Q: An exposed leucine sits on a helix of the target, a bacterial plasmid stabilization protein, facing the phenylalanines of a 77-residue minibinder. How are edits to this binder judged?

Target: MGKFKIEFSKNAAKDYKKLPKDYKVLIDLVLTKLSEGQQLDIKPILGEKDCYRIRVGKYRILFTIIENTILVTKIGARGDVYK

Starting binder: SEAERMKRKFVNVARRYVREGDVASLRQMARGLADLLPDRLARELRREAQRAARSPNPAADLLPVLAKFIEKFFAQQ

Predicted complex (target, then binder):
């Protein structure tokens, strides 16, 4: 069923743990769609190869794709993910 | 299936907020879900969520809106 394995960096895992419950479930929805290879409104990050972002309310999910793995690297508010 | 599991998790979180009377969190779930939908469905969700939020019982009326659009979210596949 799923096309990609989802993994979290240590930083992204810490980011996820701090999210409000409603945002955790929304993030889970996004990651489920990504793992299935479904079309989402993803955007490349300029100047970084194979790095992408998705917006979820005030939060952004940053991830990269390595073979069949989606590595989530950061989850944070709009201004915080670009630091 | 994983889609069914995720739909159930989403609805269960919403049901908890309904029990708590937490309209603000329900509205945030609607806004977040709308951000994940194509423009047409997102506009529909926002319109229905706004109507539910103005109703006599916003929390109870937001739940079926969220349930309807989580189904549409997974139907995009």
């Amino acid at each position: 069923m799923g096309k990609f394995k989802i993994e979290f960096s240590k930083n992204a895992a810490k980011d996820y743990k701090k999210l409000p419950k409603d945002y955790k479930v929304l993030i889970d929805l996004v990651l489920t769609k990504l793992s299935e290879g479904q079309q989402l409104d993803i955007k490349p990050i300029l100047g970084e190869k194979d790095c992408y972002r998705i917006r979820v309310g005030k939060y952004r999910i940053l991830f990269t794709i390595i073979e069949n793995t989606i590595l989530v690297t950061k989850i944070g508010a709009r201004g915080d993910v670009y630091k | 299936s994983e889609a069914e599991r995720m739909k159930r998790k989403f609805v269960n979180v919403a049901r908890r907020y309904v029990r708590e009377g937490d309209v603000a969190s329900l509205r945030q779930m609607a806004r977040g879900l709308a951000d994940l939908l194509p423009d047409r469905l997102a506009r529909e969700l926002r319109r229905e969520a706004q109507r539910a939020a103005r109703s006599p019982n916003p929390a109870a009326d937001l739940l079926p809106v969220l349930a309807k659009f989580i189904e549409k979210f997974f139907a995009q596949q």

A: Structures and outcomes alike are computed, so every verdict on binding is a prediction, not a measurement. Each variant is compared with the working design, the best so far.

Q: How does proline in place of Glu2 affect recognition of the target?

A: Predicted recognition is essentially unchanged, so the edit is not kept. Glu2, at the start of helix 1, only grazes target Thr32, and proline makes no lasting contact.

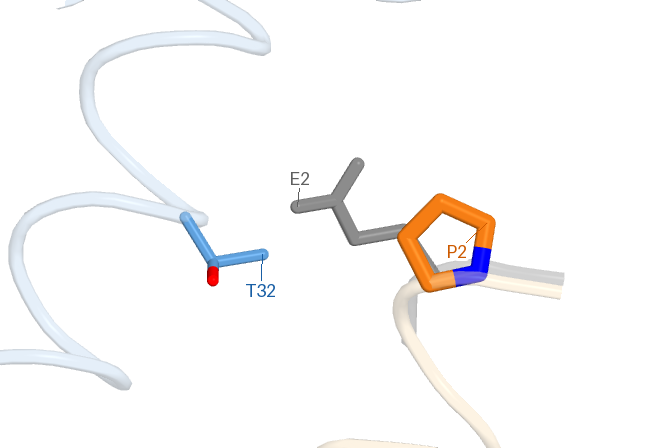
Proline replaces Glu2 near target Thr32, with the old side chain gray, the new one orange and target residues blue. These views use one predicted model apiece and draw its polar contacts as dashes; the description keeps to bonds found in a majority of the models.

Q: Is aspartate in place of Met6, with methionine in place of Ile70, better, worse or the same?

A: About the same in the model, and neither stays. Asp6 lies against target Asp28 as methionine does, and a new hydrogen bond to target Thr32 may offset the repulsion. On helix 4, either residue 70 rests on target Leu29.

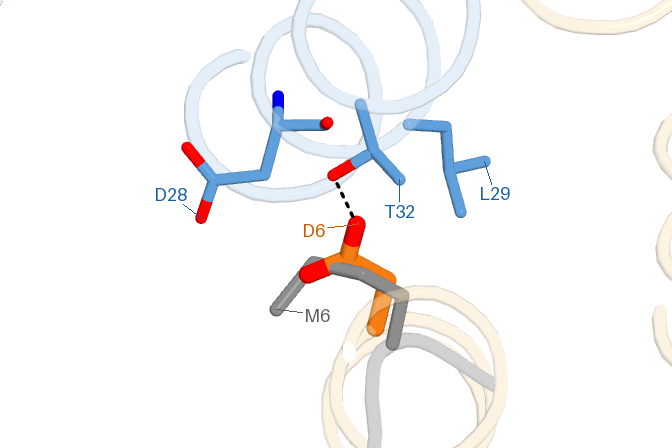
Aspartate replaces Met6 beside target Asp28, Leu29 and Thr32.

Q: Does isoleucine in place of Leu36, with proline in place of Phe74, bind tighter or looser?

A: Far looser, by prediction. The original residues cover target Val30 and Leu29, respectively, and the variant has no reliable placement. Proline may disrupt helix 4, though its effect is not isolated.

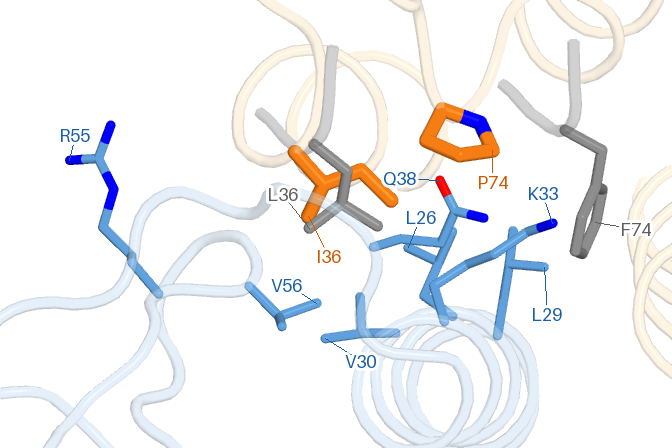
Isoleucine replaces Leu36 and proline replaces Phe74, near target Leu29, Val30 and Lys33.

Q: What happens to recognition with serine in place of Gln28 and leucine in place of Asp35?

A: It is predicted to suffer. From helix 2, Gln28 hydrogen-bonds to target Tyr23, and Asp35 to the backbone of target Gly57. Losing those bonds could matter, but the variant's placement is uncertain.

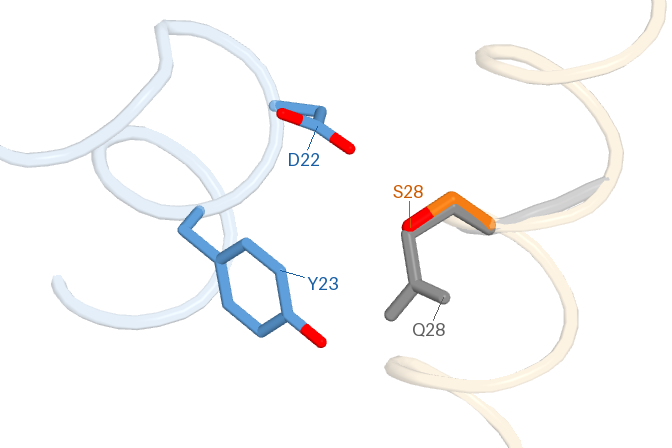
Serine replaces Gln28 near target Asp22 and Tyr23, overlaid on the earlier design's pose.

Q: Is asparagine in place of Ser25, with tyrosine in place of Phe73, better or worse?

A: Far worse, as computed. Ser25 only brushes target Asp22, whereas Phe73 lies against target Leu29 and Lys33. With no trustworthy structure for the pair, the cause stays open.

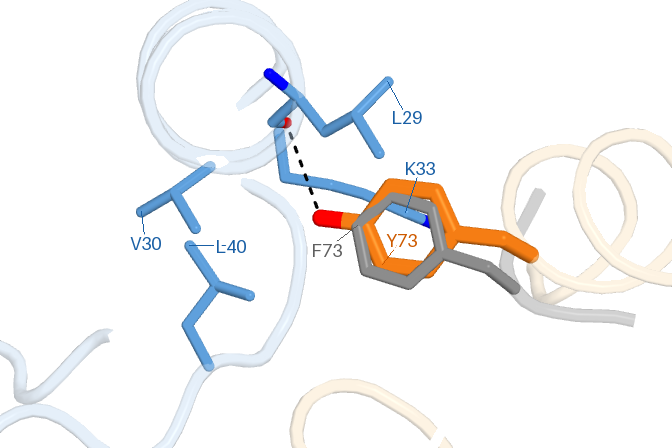
Tyrosine replaces Phe73 among target Leu29, Val30, Lys33 and Leu40.

Q: Tighter or looser with aspartate in place of Phe10 and arginine in place of Leu33?

A: Much looser, the model predicts. Phe10 covers target Val25 and Leu29, and Leu33 skims target Leu26 and Leu29. No dependable complex emerges, plausibly because charges are costly to bury against this greasy patch.

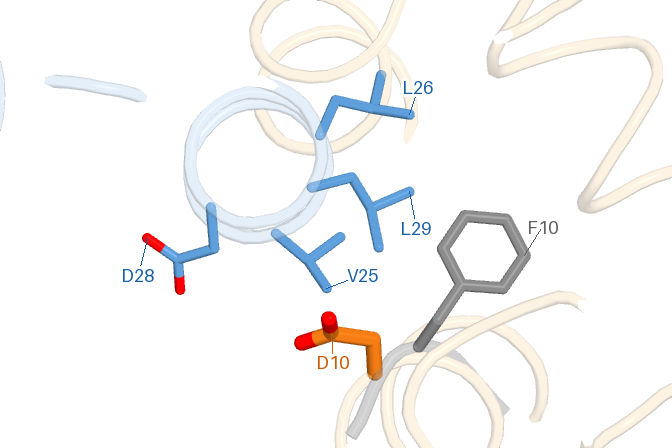
Aspartate replaces Phe10 near target Val25, Leu26 and Leu29, overlaid on the earlier pose.

Q: How does tyrosine in place of Gln28 affect recognition?

A: Predicted recognition suffers badly. Glutamine both leans on and hydrogen-bonds to target Tyr23. The ring may be too bulky here, though the variant cannot be placed with confidence.

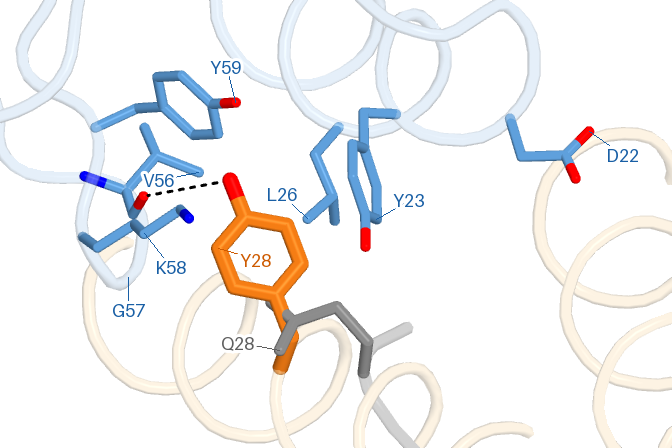
Tyrosine replaces Gln28 near target Asp22, Tyr23 and Leu26.

Q: Is tyrosine in place of Lys9, with methionine in place of Phe10, better or worse?

A: Far worse in the prediction, so the starting binder remains the working design. Both original residues touch target Val25, and Lys9 forms a salt bridge with target Asp28 that tyrosine cannot. The new contacts are uncertain.

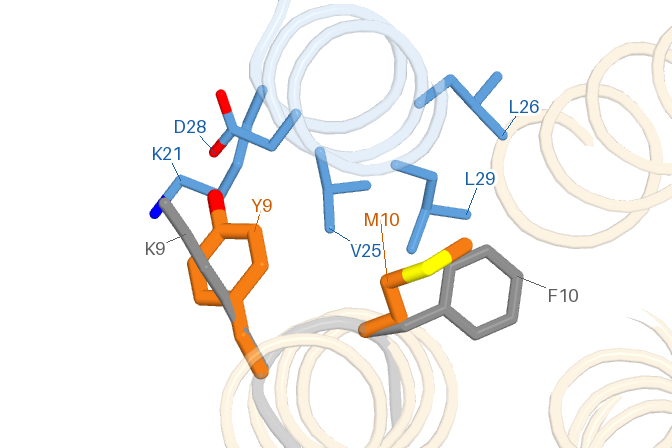
Tyrosine replaces Lys9 and methionine replaces Phe10 near target Val25, Asp28 and Leu29, overlaid on the earlier pose.

Q: Tighter or looser with alanine in place of Met6 and asparagine in place of Gln76?

A: Neither; expected affinity is about the same, and the edits are dropped. Ala6 gives up contact with target Asp28, while loop residue 76 stays marginal. Elsewhere, binder Phe74 gains target Thr32 and binder Tyr17 loses a hydrogen bond.

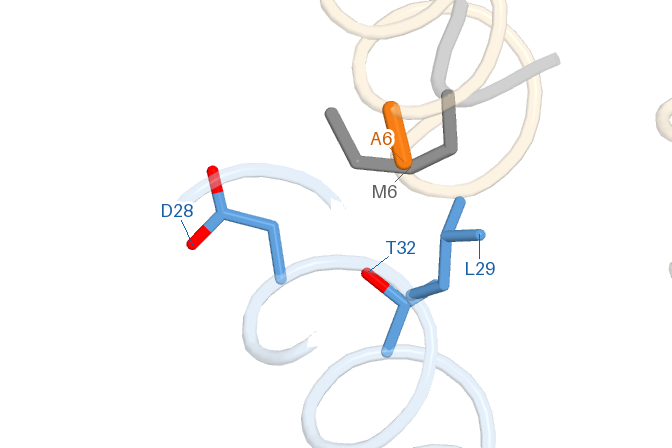
Alanine replaces Met6 near target Asp28, Leu29 and Thr32.

Q: What do threonine in place of Gln28 and lysine in place of Ile70 do to recognition?

A: Predicted recognition improves, and both enter the working design. Thr28 loses the hydrogen bond to target Tyr23 but nestles against both it and Asp22. Lys70 lets go of target Leu29, while binder Phe73 and Phe74 pick up target Leu40 and Thr32. Compact threonine may fit more snugly, but neither edit can be credited alone.

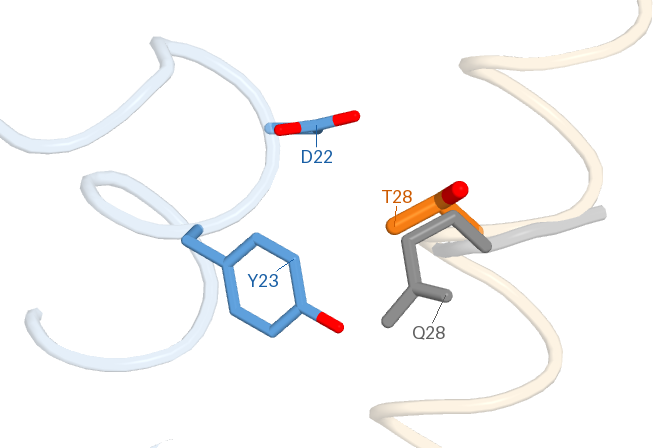
Threonine replaces Gln28 beside target Asp22 and Tyr23.

Q: Is arginine in place of Lys9, with lysine in place of Leu33, better or worse?

A: Far worse, as modelled, with no reliable placement. Arginine keeps the charge that pairs with target Asp28, so suspicion falls on Lys33, a new charge near target Leu26 and Leu29.

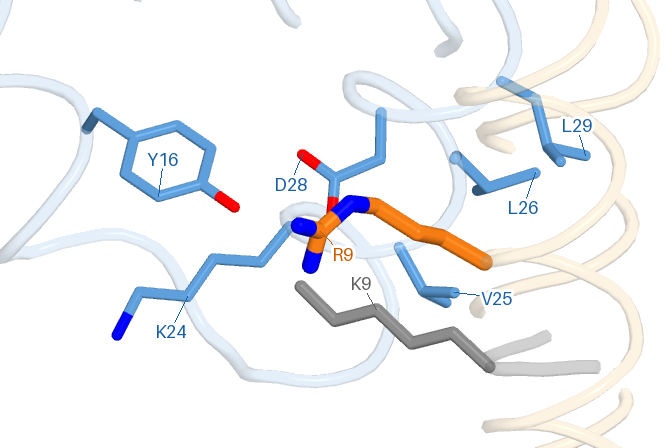
Arginine replaces Lys9 near target Val25 and Asp28, overlaid on the earlier pose.

Q: Does arginine in place of Val13 bind tighter or looser?

A: Looser, by prediction. Either side chain reaches from helix 1 to target Lys21 and Val25, but arginine brings a positive charge beside that lysine, which probably repels it.

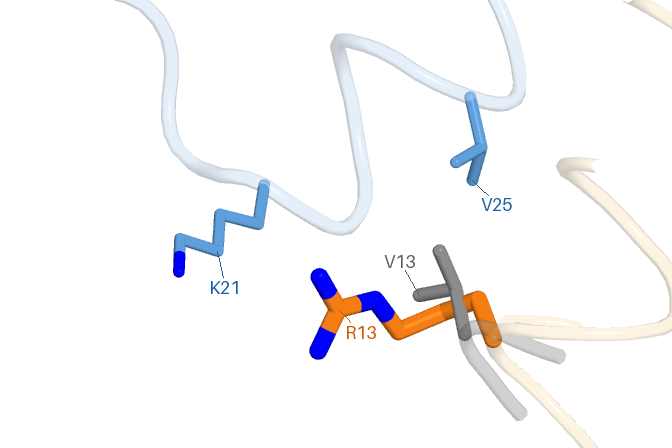
Arginine replaces Val13 beside target Lys21 and Val25.

Q: How does phenylalanine in place of Tyr17 affect recognition?

A: It improves in the model, and the edit is kept. The hydrogen bond to the backbone of target Asp22 goes, but the ring now lies against target Lys21 as well as Asp22. Binder Lys7 also gains a salt bridge with target Glu36, suggesting a small resettling of helix 1.

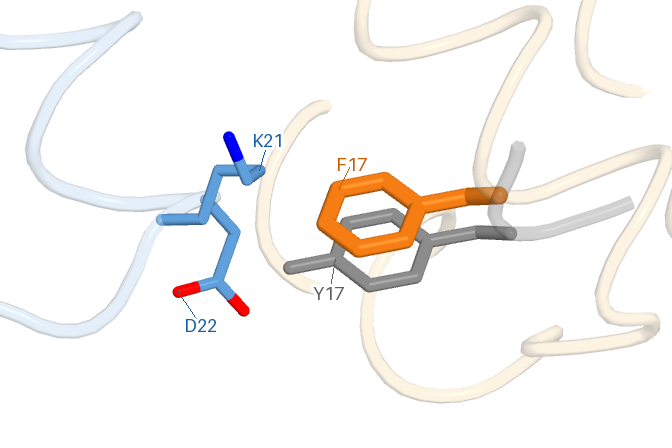
Phenylalanine replaces Tyr17 beside target Lys21 and Asp22.

Q: Is tyrosine in place of Phe73, on its own, better or worse?

A: Worse, as computed. Both rings touch target Leu29, Lys33 and Leu40, so local contacts do not explain it. The hydroxyl may be awkward to bury, and binder Lys7 loses its salt bridge.

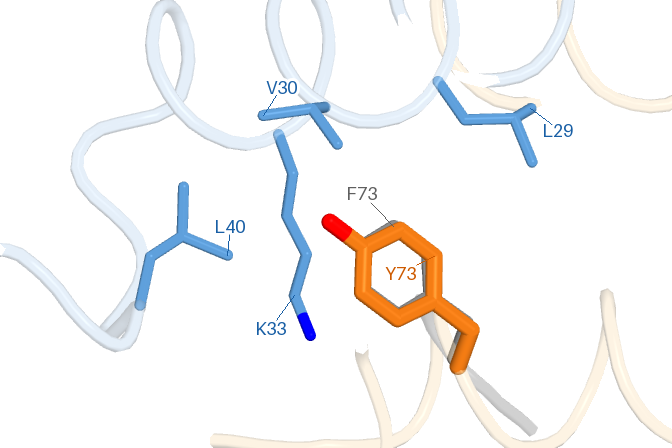
Tyrosine replaces Phe73 near target Leu29, Lys33 and Leu40.

Q: Tighter or looser with proline in place of Ala3 and glutamate in place of Arg16?

A: Tighter, the model predicts, and both are carried forward. Glu16 turns a like-charge encounter with target Lys21 into a salt bridge, while residue 3 only skims the target either way. The charge reversal is the likelier cause, though it is not tested alone.

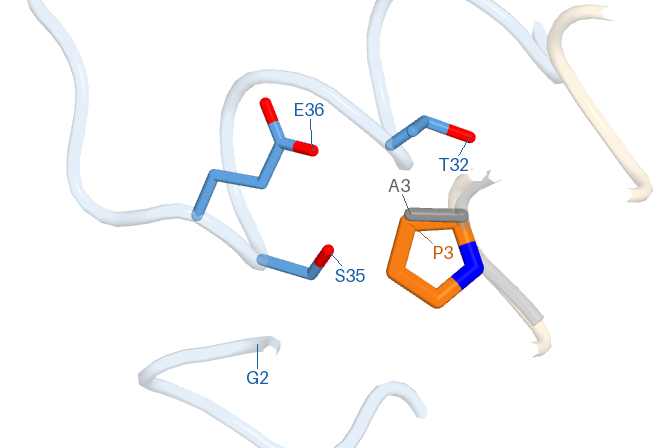
Proline replaces Ala3 near target Gly2, Thr32, Ser35 and Glu36.

Q: What happens to recognition with aspartate in place of Lys9 and valine in place of Leu36?

A: It is expected to suffer. Val36 still meets target Val30, but Asp9 forfeits the salt bridge with target Asp28 and hardly reaches target Val25, probably the larger loss.

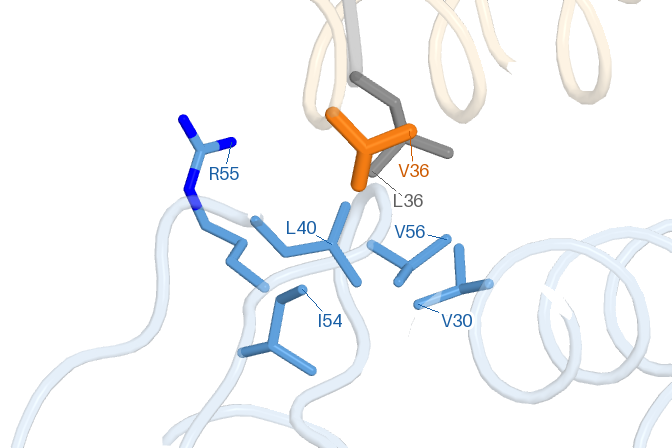
Valine replaces Leu36 near target Val30, Leu40 and Arg55.

Q: Is serine in place of Thr28, with tyrosine in place of Gly32, better or worse?

A: Worse, by prediction. Tyr32 hydrogen-bonds to target Tyr23 and covers target Leu26, which glycine only grazes. Ser28, however, loses threonine's close fit against target Asp22 and Tyr23. Either edit could be responsible.

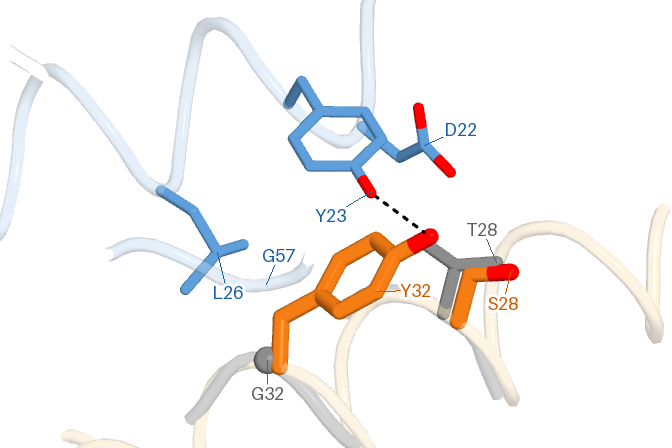
Tyrosine replaces Gly32 and serine replaces Thr28, near target Asp22, Tyr23 and Leu26.

Q: Does serine in place of Met6 bind tighter or looser?

A: Looser, as modelled. Serine trades packing against target Asp28 and Thr32 for a hydrogen bond to Thr32. Alanine and aspartate are tolerated here in earlier paired variants, so size alone does not explain it.

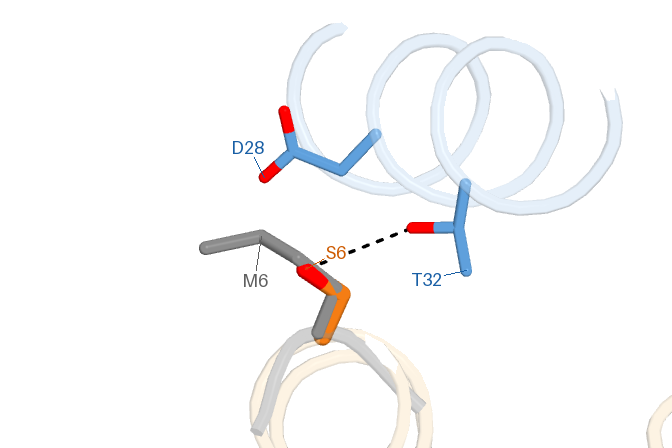
Serine replaces Met6 beside target Asp28 and Thr32.

Q: How do arginine in place of Thr28 and glutamine in place of Arg31 affect recognition?

A: Predicted recognition suffers. Arg28 gains a salt bridge with target Asp22 but loses the packing there and on target Tyr23. Residue 31 makes no lasting contact either way, hinting that fit at 28 outweighs charge.

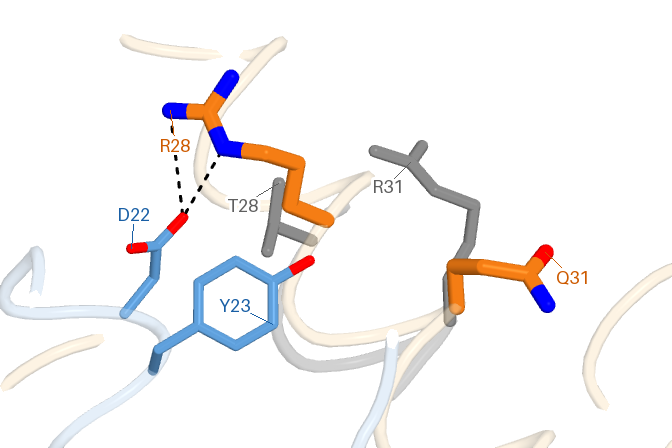
Arginine replaces Thr28 and glutamine replaces Arg31, near target Asp22 and Tyr23.

Q: Which design ranks best overall?

A: The one carrying Pro3, Glu16, Phe17, Thr28 and Lys70. It is predicted to bind far better than the start, with a confidently modelled interface in which Lys70 does reach target Leu29.

Its sequence: SEPERMKRKFVNVAREFVREGDVASLRTMARGLADLLPDRLARELRREAQRAARSPNPAADLLPVLAKFKEKFFAQQ

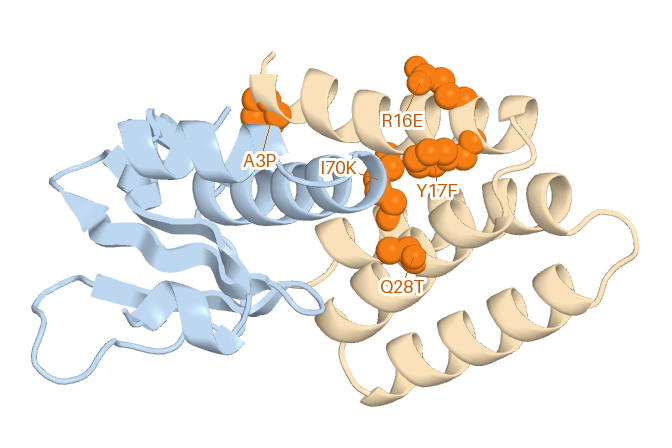
The final complex, with the target pale blue, the binder pale orange and side chains that differ from the start as orange spheres.

Q: What does this target want from a binder?

A: The predictions favor a hydrophobic center, with binder Phe10, Val13, Met29, Leu36, Phe73 and Phe74 covering target Val25, Leu29, Val30 and Leu40. Around it they favor opposite charges: binder Lys7, Lys9 and Glu16 facing target Glu36, Asp28 and Lys21, respectively. Near target Asp22 they prefer phenylalanine at 17 and compact threonine at 28, and at 6 methionine beats serine.

They disfavor positive charge beside target Lys21 and tyrosine at binder position 28 or 73. Paired edits also caution against charges at 10 or 33, proline at 74 and giving up Lys9.